A phenylalanine in a surface loop, followed by two prolines, marked the binding site on the target, a MoaD/ThiS family protein from Desulfofustis sp. The binder was a nanobody, altered by one replacement at a time. Every structure and binding effect described here, however plausible, was computed rather than measured.

Target sequence: MNVDVTLFPPLRENRFSKSAVTLADSATVQSLLDKLMIDREQVESIYVNGREASFDQRLHAGDRITFLPFIGGG

Starting nanobody: QVQLQESGGGLVQAGGSLRLSCAASGSISNILEVGWYRQAPGKQRELVAAIFKGGSTYYANSVKGRFTISRDNAANTVYLQMNSLKPEDTAVYYCNVKRLYSDGGIADYWGQGTQVTVSS

Structure prediction before any mutation:
């Protein structure tokens, strides 16, 4: 299945700002992060279809996912 | 609906300081990111600094320690304090707001830009 992903700096460095990502049909937010090689510690907030989500949330085809970065040491 | 207007640009000597302002006219809700971008002639527009939802700030490596982004919600205004300016900072600076819609769509709002020129 395909989902639409938006990333912000620093998460988008050497990746993309916005792209479709192909996942297994049973994938979760964590599965998406694993595929993108993003550690969950780098993520402050997760939005799926405009609503805040958890790492365990199951994804579906056409979902719109946005990750906001955790910027520690602030 | 949302209109952004930058001000505070100009000509300054290397080592000097400038403070950019971005005033928003209209209602701004569910903001993911408020940021300053810059574009030098012949180069791509790059993110300089941002405030994300929740208050976290990001700075490009080239400006860390010299630039500070801040926000005055009462004045509906975002600032970029630029200290220790270098000729390499010469660019048009753009204010940007990214809003998240309830269906997961993202809207971008841009100002018209303000020129910053740093002389040696």
């Amino acid at each position: 299945m395909n989902v639409d992903v938006t990333l912000f700096p620093p998460l988008r460095e050497n990746r993309f700002s916005k792209s479709a990502v192909t996942l297994a049909d049973s994938a979760t937010v964590q599965s998406l992060l694993d595929k993108l090689m993003i550690d969950r510690e780098q993520v402050e907030s997760i939005y799926v279809n405009g609503r805040e989500a958890s790492f365990d949330q199951r994804l579906h085809a056409g979902d719109r996912i946005t990750f906001l970065p955790f910027i520690g040491g602030g | 609906q949302v209109q952004l207007q930058e001000s505070g640009g100009g000509l300054v000597q290397a080592g000097g300081s400038l403070r950019l302002s971005c005033a928003a006219s209209g209602s701004i809700s569910n903001i993911l990111e408020v940021g300053w971008y810059r574009q030098a002639p012949g180069k791509q527009r790059e993110l300089v600094a941002a405030i994300f939802k929740g208050g976290s700030t990001y700075y490009a490596n080239s400006v860390k320690g010299r630039f500070t982004i801040s926000r005055d919600n009462a004045a509906n205004t975002v600032y970029l304090q630029m200290n220790s300016l270098k000729p390499e900072d010469t660019a048009v600076y753009y204010c940007n707001v990214k809003r998240l819609y309830s269906d997961g769509g993202i809207a971008d709002y841009w100002g018209q830009g303000t020129q910053v020129t740093v002389s040696s």

Numbering ran sequentially along each chain, without an antibody scheme. In the starting model, the target's Phe8 was surrounded by the binder's Leu32 and Glu33 (CDR1), Phe52 (CDR2) and Lys98 (CDR3). Binder Leu47 and Tyr58 covered target Pro9. CDR3 also set Leu100 against target Tyr47 and Gly50, Ile106 against target Thr6, and Asp103 in a salt bridge with target Arg64.

Design 1, Tyr101Gln in CDR3, gave a predicted gain over the start. Tyrosine and glutamine both only grazed target Gly50, so the local contacts did not explain it. Elsewhere, binder Phe52 settled against target Pro9 and binder Ser56 against target Ile71, suggesting a small change in how the nanobody sat. This became the running best.

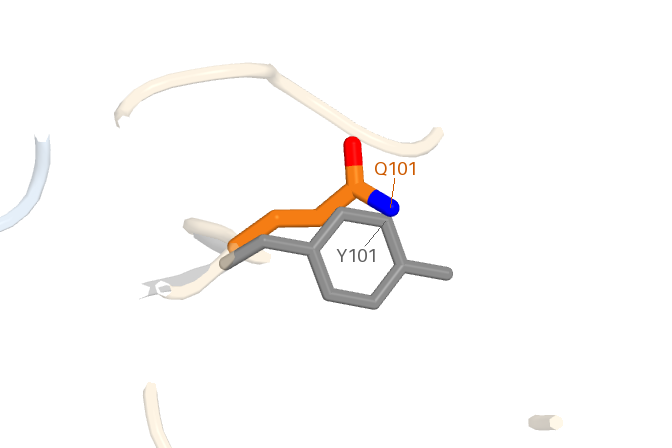
Tyr101Gln, with the old side chain gray and the new one orange; target residues, blue in these close-ups, were too distant to draw here. These views use one predicted model apiece and draw its polar contacts as dashes; the text goes by what most predictions agree on, which may be fewer bonds.

Design 2 carried Lys53Arg in CDR2 and scored level with the running best. Lysine had lightly brushed target Tyr47 and Leu68, whereas arginine formed a hydrogen bond to Tyr47. That bond may only have replaced similar bonds to water. Lysine was kept.

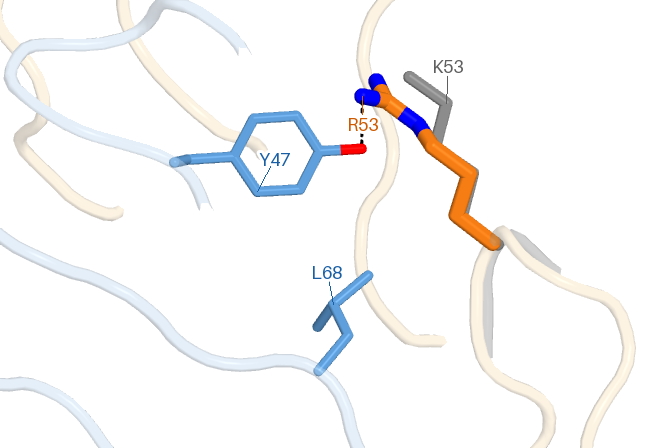
Lys53Arg beside target Tyr47 and Leu68.

In design 3, Leu100Tyr in CDR3 brought a large predicted loss. Leucine had rested on target Tyr47 and Gly50, but with tyrosine the nanobody could not be placed reliably, leaving no trustworthy new contacts to compare. A long, rigid ring with a polar tip may have fitted this spot poorly.

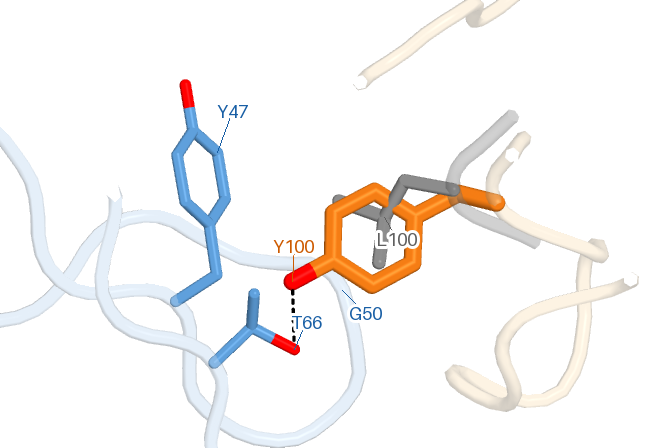
Leu100Tyr with target Tyr47, Gly50 and Thr66.

Design 4, Tyr58Phe in CDR2, was neither favored nor disfavored by the calculation. In the running best, tyrosine lay against target Pro9 and Pro10; phenylalanine held those contacts and also reached target Ile71. Aromatic faces stack well on proline rings, and the hydroxyl appeared dispensable. Tyrosine stayed.

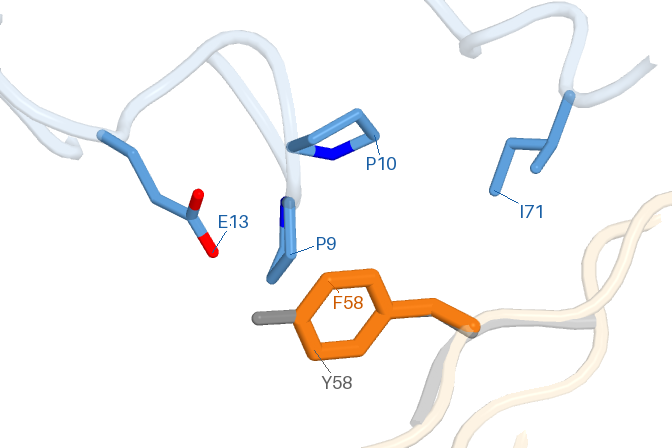
Tyr58Phe among target Pro9, Pro10, Glu13 and Ile71.

With Leu100Phe, design 5 scored below the running best. The ring retained leucine's contacts with target Tyr47 and Gly50 and added Thr66. Binder Lys53 gained contact with Tyr47, and binder Asp103 a backbone hydrogen bond to target Arg64. However, binder Leu32 traded Tyr47 for Thr66, and binder Phe52 left target Pro9. The extra bulk seemed to force a rearrangement that the new contacts did not repay.

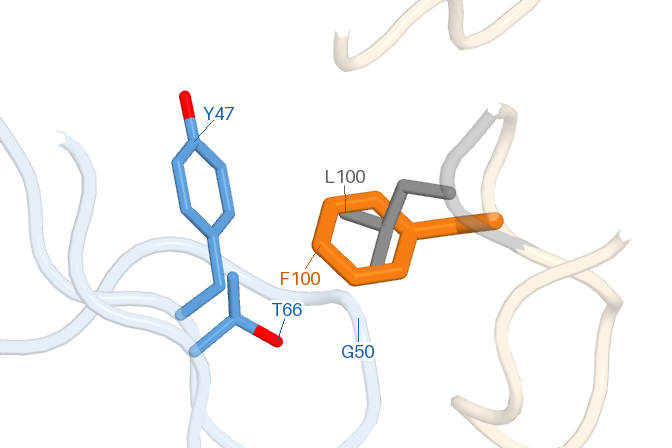
Leu100Phe near target Tyr47, Gly50 and Thr66.

The calculation strongly disfavored design 6, Leu32Trp in CDR1. Leucine had nestled among target Phe8, Tyr47 and Leu68, in the hydrophobic middle of the site. No dependable arrangement of the complex emerged with tryptophan, probably because its indole was too large for that space.

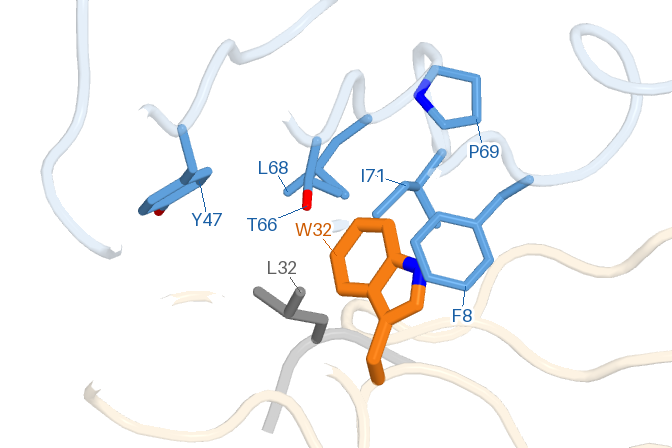
Leu32Trp with target Phe8, Tyr47, Leu68 and their neighbors.

Design 7, Ile106Asn in CDR3, produced a predicted loss. Isoleucine had made only glancing contact with target Thr6 and Thr66 in the running best, while asparagine hydrogen-bonded to Thr66. Stripping water from an amide is costly, and the new bond may not have covered that cost.

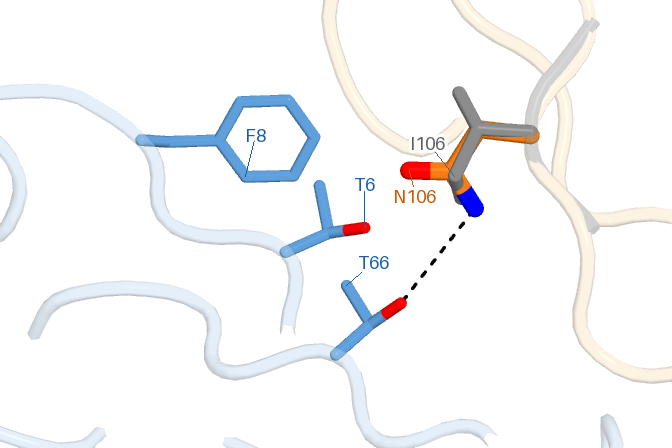
Ile106Asn alongside target Thr6, Phe8 and Thr66.

Design 8 introduced Gly104Ser in CDR3 and scored far below the running best. Glycine had skimmed target Asn49, Gly50, Arg64 and Thr66; with serine, the binding geometry was uncertain. Either there was little room for a side chain, or the loop may have needed backbone angles that glycine adopts most easily.

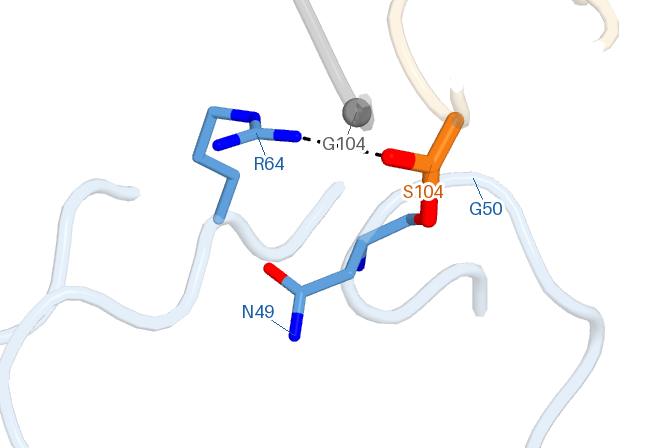
Gly104Ser facing target Asn49, Gly50 and Arg64.

Gly104Leu, in design 9, also gave a large predicted loss. Glycine's light approach to the target around Asn49 and Arg64 again gave way to an unreliable model. Since a small polar residue and a larger nonpolar one fared alike, the likely problem was having a side chain there at all.

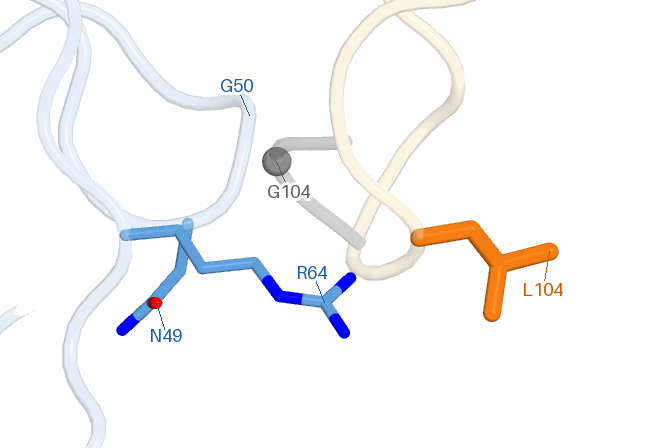
Gly104Leu laid onto the earlier design's pose, with target Asn49, Gly50 and Arg64.

Design 10, Leu100Ser, was heavily disfavored by the calculation. Serine gave up leucine's packing against target Tyr47 and scarcely reached Gly50, while binder Phe52 lost target Pro9. A short polar side chain presumably left bare the surface that leucine had covered, so avoiding bulk was not enough here.

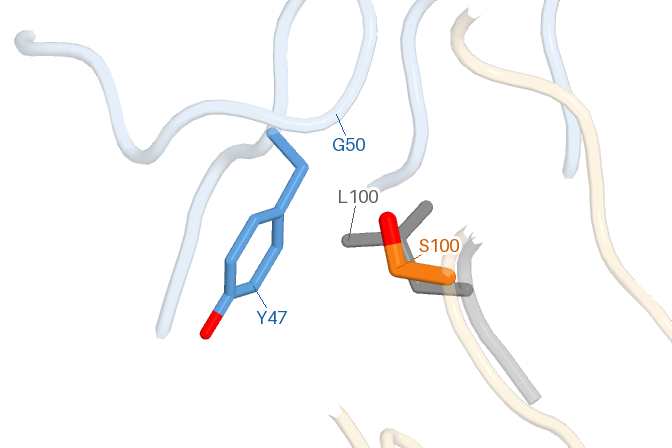
Leu100Ser next to target Tyr47 and Gly50.

For design 11, Ser102His in CDR3, the prediction was essentially unchanged. Both residues stayed at the fringe of target Asn49 and Gly50, which suggested that the imidazole faced mostly solvent. Serine was retained.

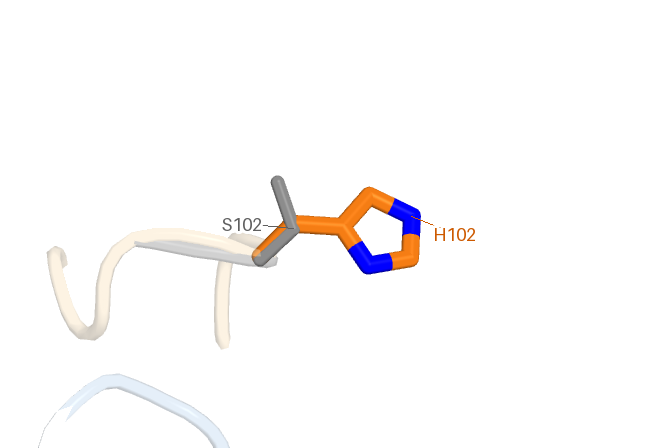
Ser102His, with no target residue near enough to be drawn.

Design 12, Leu100Val, scored below the running best. Valine still lay against target Tyr47 but no longer against Gly50. The loss was milder than with serine, consistent with a side chain that had suitable nonpolar chemistry but too little reach.

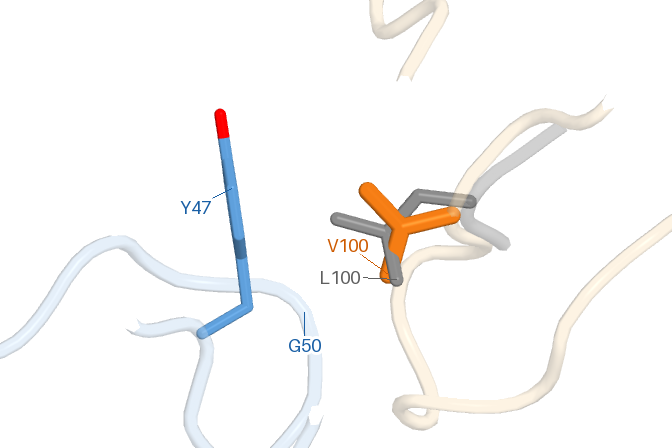
Leu100Val with target Tyr47 and Gly50.

Ser56Phe in CDR2 gave design 13 a predicted loss. Serine had hydrogen-bonded to target Glu44 and sat against target Ile71. Phenylalanine lost both interactions and leaned instead on target Glu44 and Gly72. A nonpolar ring was probably a poorer partner for the carboxylate than a hydroxyl had been.

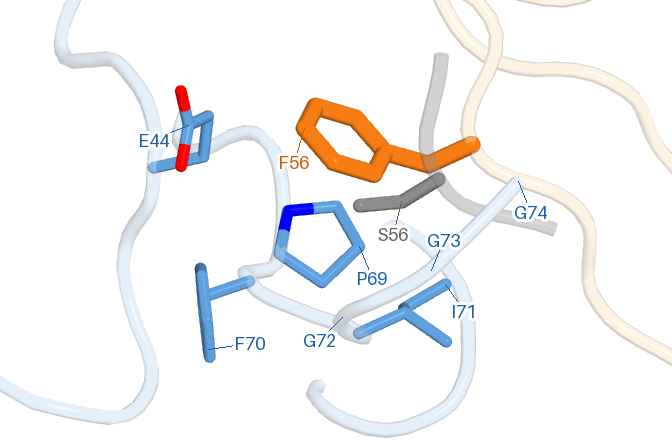
Ser56Phe near target Glu44 and the stretch from Pro69 to Gly74.

Design 14, Ile106Leu, scored about the same as the running best. Where isoleucine had only brushed target Thr6 and Thr66, leucine pressed against Thr6 and Phe8. Meanwhile binder Leu32 lost target Phe8 and binder Phe52 lost target Pro9, so the changes may have cancelled. Isoleucine remained.

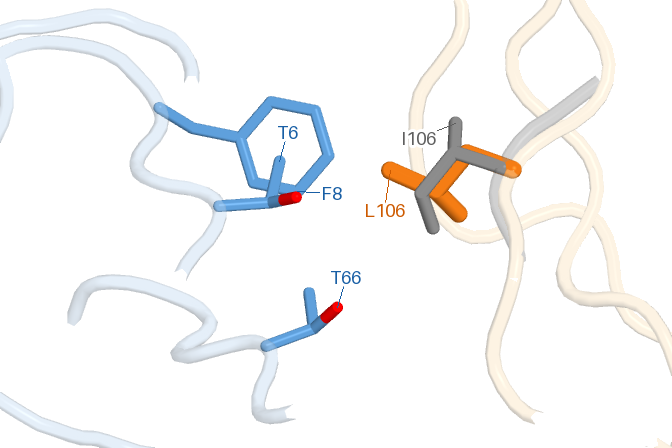
Ile106Leu beside target Thr6, Phe8 and Thr66.

Design 15, Lys98Asn in CDR3, was favored by the calculation. Asparagine lay against target Phe8 as lysine had, and the differences appeared elsewhere. The binder's framework Tyr37 gained a hydrogen bond to target Arg12, and binder Ile106 gained packing and a backbone hydrogen bond with target Lys18. Binder Leu32 lost Phe8, and binder Phe52 lost target Pro9. Removing a long, positively charged side chain may have eased the approach of those basic target residues. This design, carrying Gln101 and Asn98, became the running best.

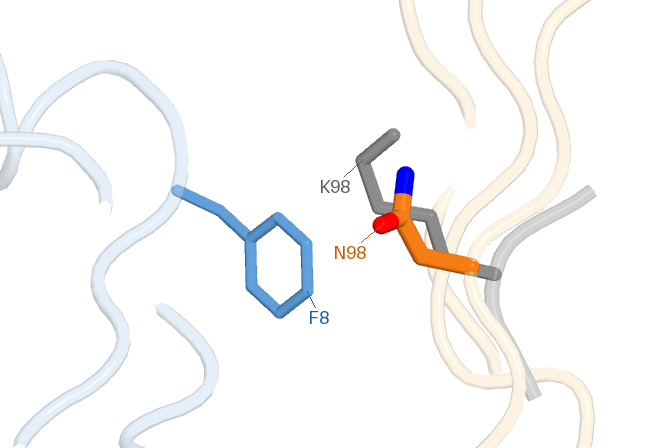
Lys98Asn against target Phe8.

Design 16 added Gly54Val in CDR2 and scored above that running best. Glycine had hardly met target Glu44, whereas valine made firm contact with it. Glutamate has methylene groups behind its charge, and a compact nonpolar side chain plausibly filled a gap beside them. Val54 was carried forward in the new running best.

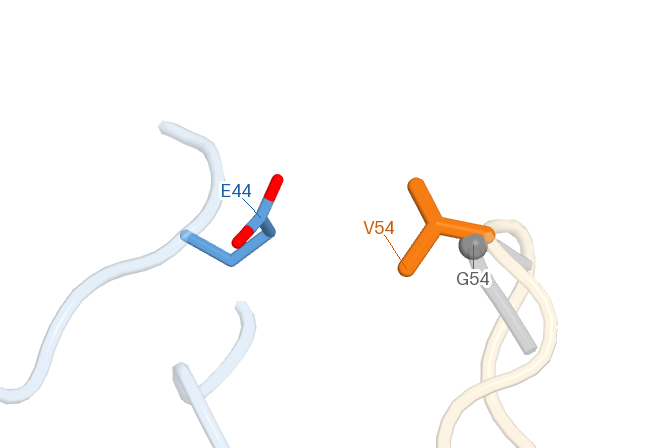
Gly54Val next to target Glu44.

Design 17, Leu100Thr, showed a large predicted loss. Threonine kept the contact with target Gly50 but not Tyr47; binder Leu32 also parted from target Leu68, and binder Val54 from target Glu44. Threonine resembles valine in shape yet cost more, albeit in a different background, which pointed to polarity as an added liability beyond short reach.

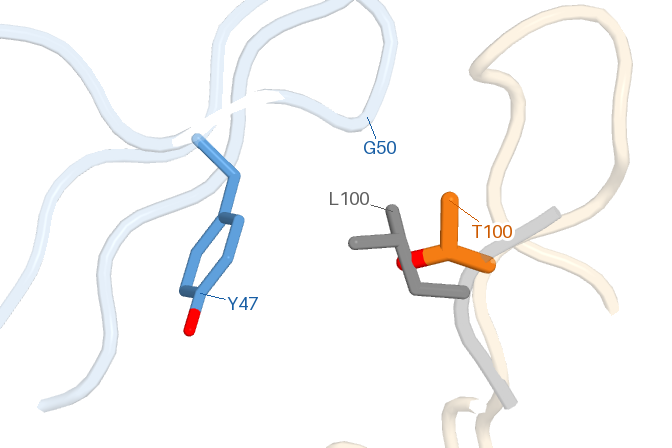
Leu100Thr alongside target Tyr47 and Gly50.

The calculation disfavored design 18, Glu33Phe in CDR1. Glutamate had rested on target Phe8, and the new ring touched both Phe8 and Pro9. However, binder Ile106 lost its backbone hydrogen bond to target Lys18 and its packing with target Thr66. Accommodating the ring may have shifted CDR3 away from those partners.

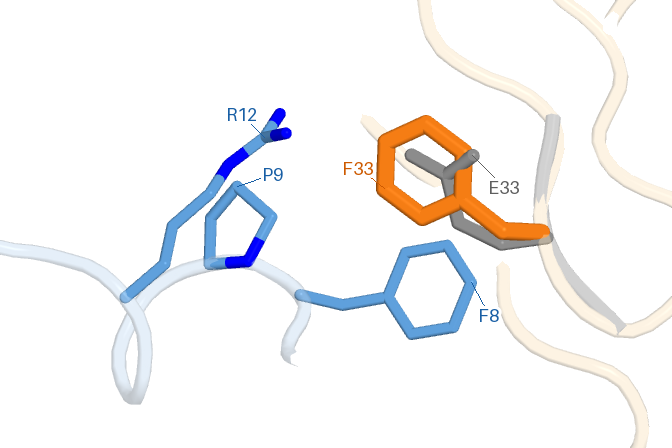
Glu33Phe with target Phe8, Pro9 and Arg12.

Design 19, Ser102Gln, gave neither a predicted gain nor a loss. Like serine, glutamine made only faint contact with target Asn49 and Gly50. Together with the histidine result, this suggested a tolerant position at the rim. The replacement was not kept.

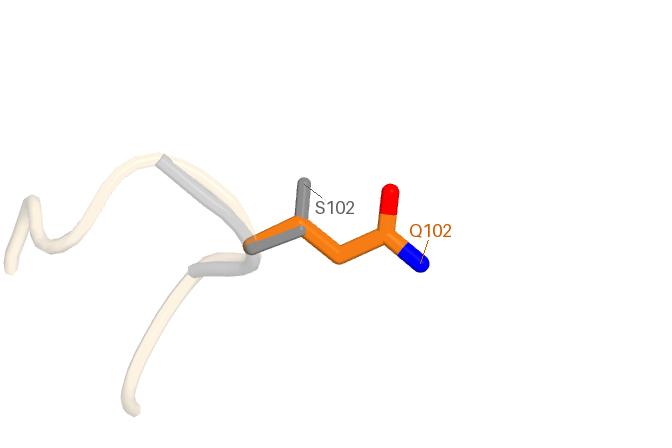
Ser102Gln, with no target residue within drawing distance.

The best design overall was design 16, which combined Gly54Val, Lys98Asn and Tyr101Gln. It scored far above the starting nanobody, and its interface was predicted with confidence.

Final nanobody: QVQLQESGGGLVQAGGSLRLSCAASGSISNILEVGWYRQAPGKQRELVAAIFKVGSTYYANSVKGRFTISRDNAANTVYLQMNSLKPEDTAVYYCNVNRLQSDGGIADYWGQGTQVTVSS

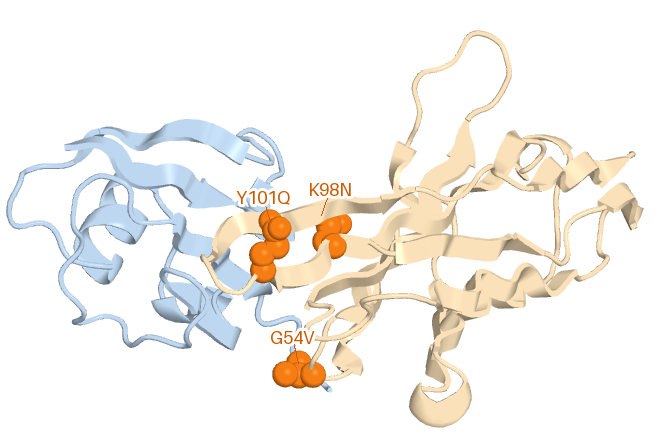
The whole final complex, with the target pale blue, the binder pale orange and the side chains that differ from the start as orange spheres.

Taken together, the predictions favored a binder that covered the target's nonpolar patch with closely fitting side chains. Binder Glu33, Phe52 and Asn98 surrounded target Phe8, with Phe52 extending to target Pro69 and Ile71. Binder Leu47 met target Pro9, and either tyrosine or phenylalanine served at binder position 58, over target Pro9 and Pro10. Target Tyr47 was held by binder Leu32 and Leu100, and at position 100 leucine was preferred to every shorter, polar or aromatic residue tried.

Around that core, the favored binder had valine at 54 and serine at 56 near target Glu44, neutral asparagine rather than lysine at 98, glutamine at 101, glycine at 104 and an aliphatic residue at 106. Its polar links ran from Asp103 to target Arg64, from Tyr37 to target Arg12, and from Ile106, through a backbone hydrogen bond, to target Lys18. The calculations argued against the aromatic replacements tried at binder positions 32, 33, 56 and 100, a side chain at 104, and small polar residues at 100 or 106. An added contact or hydrogen bond was no assurance of a predicted gain, especially when existing contacts were lost in exchange.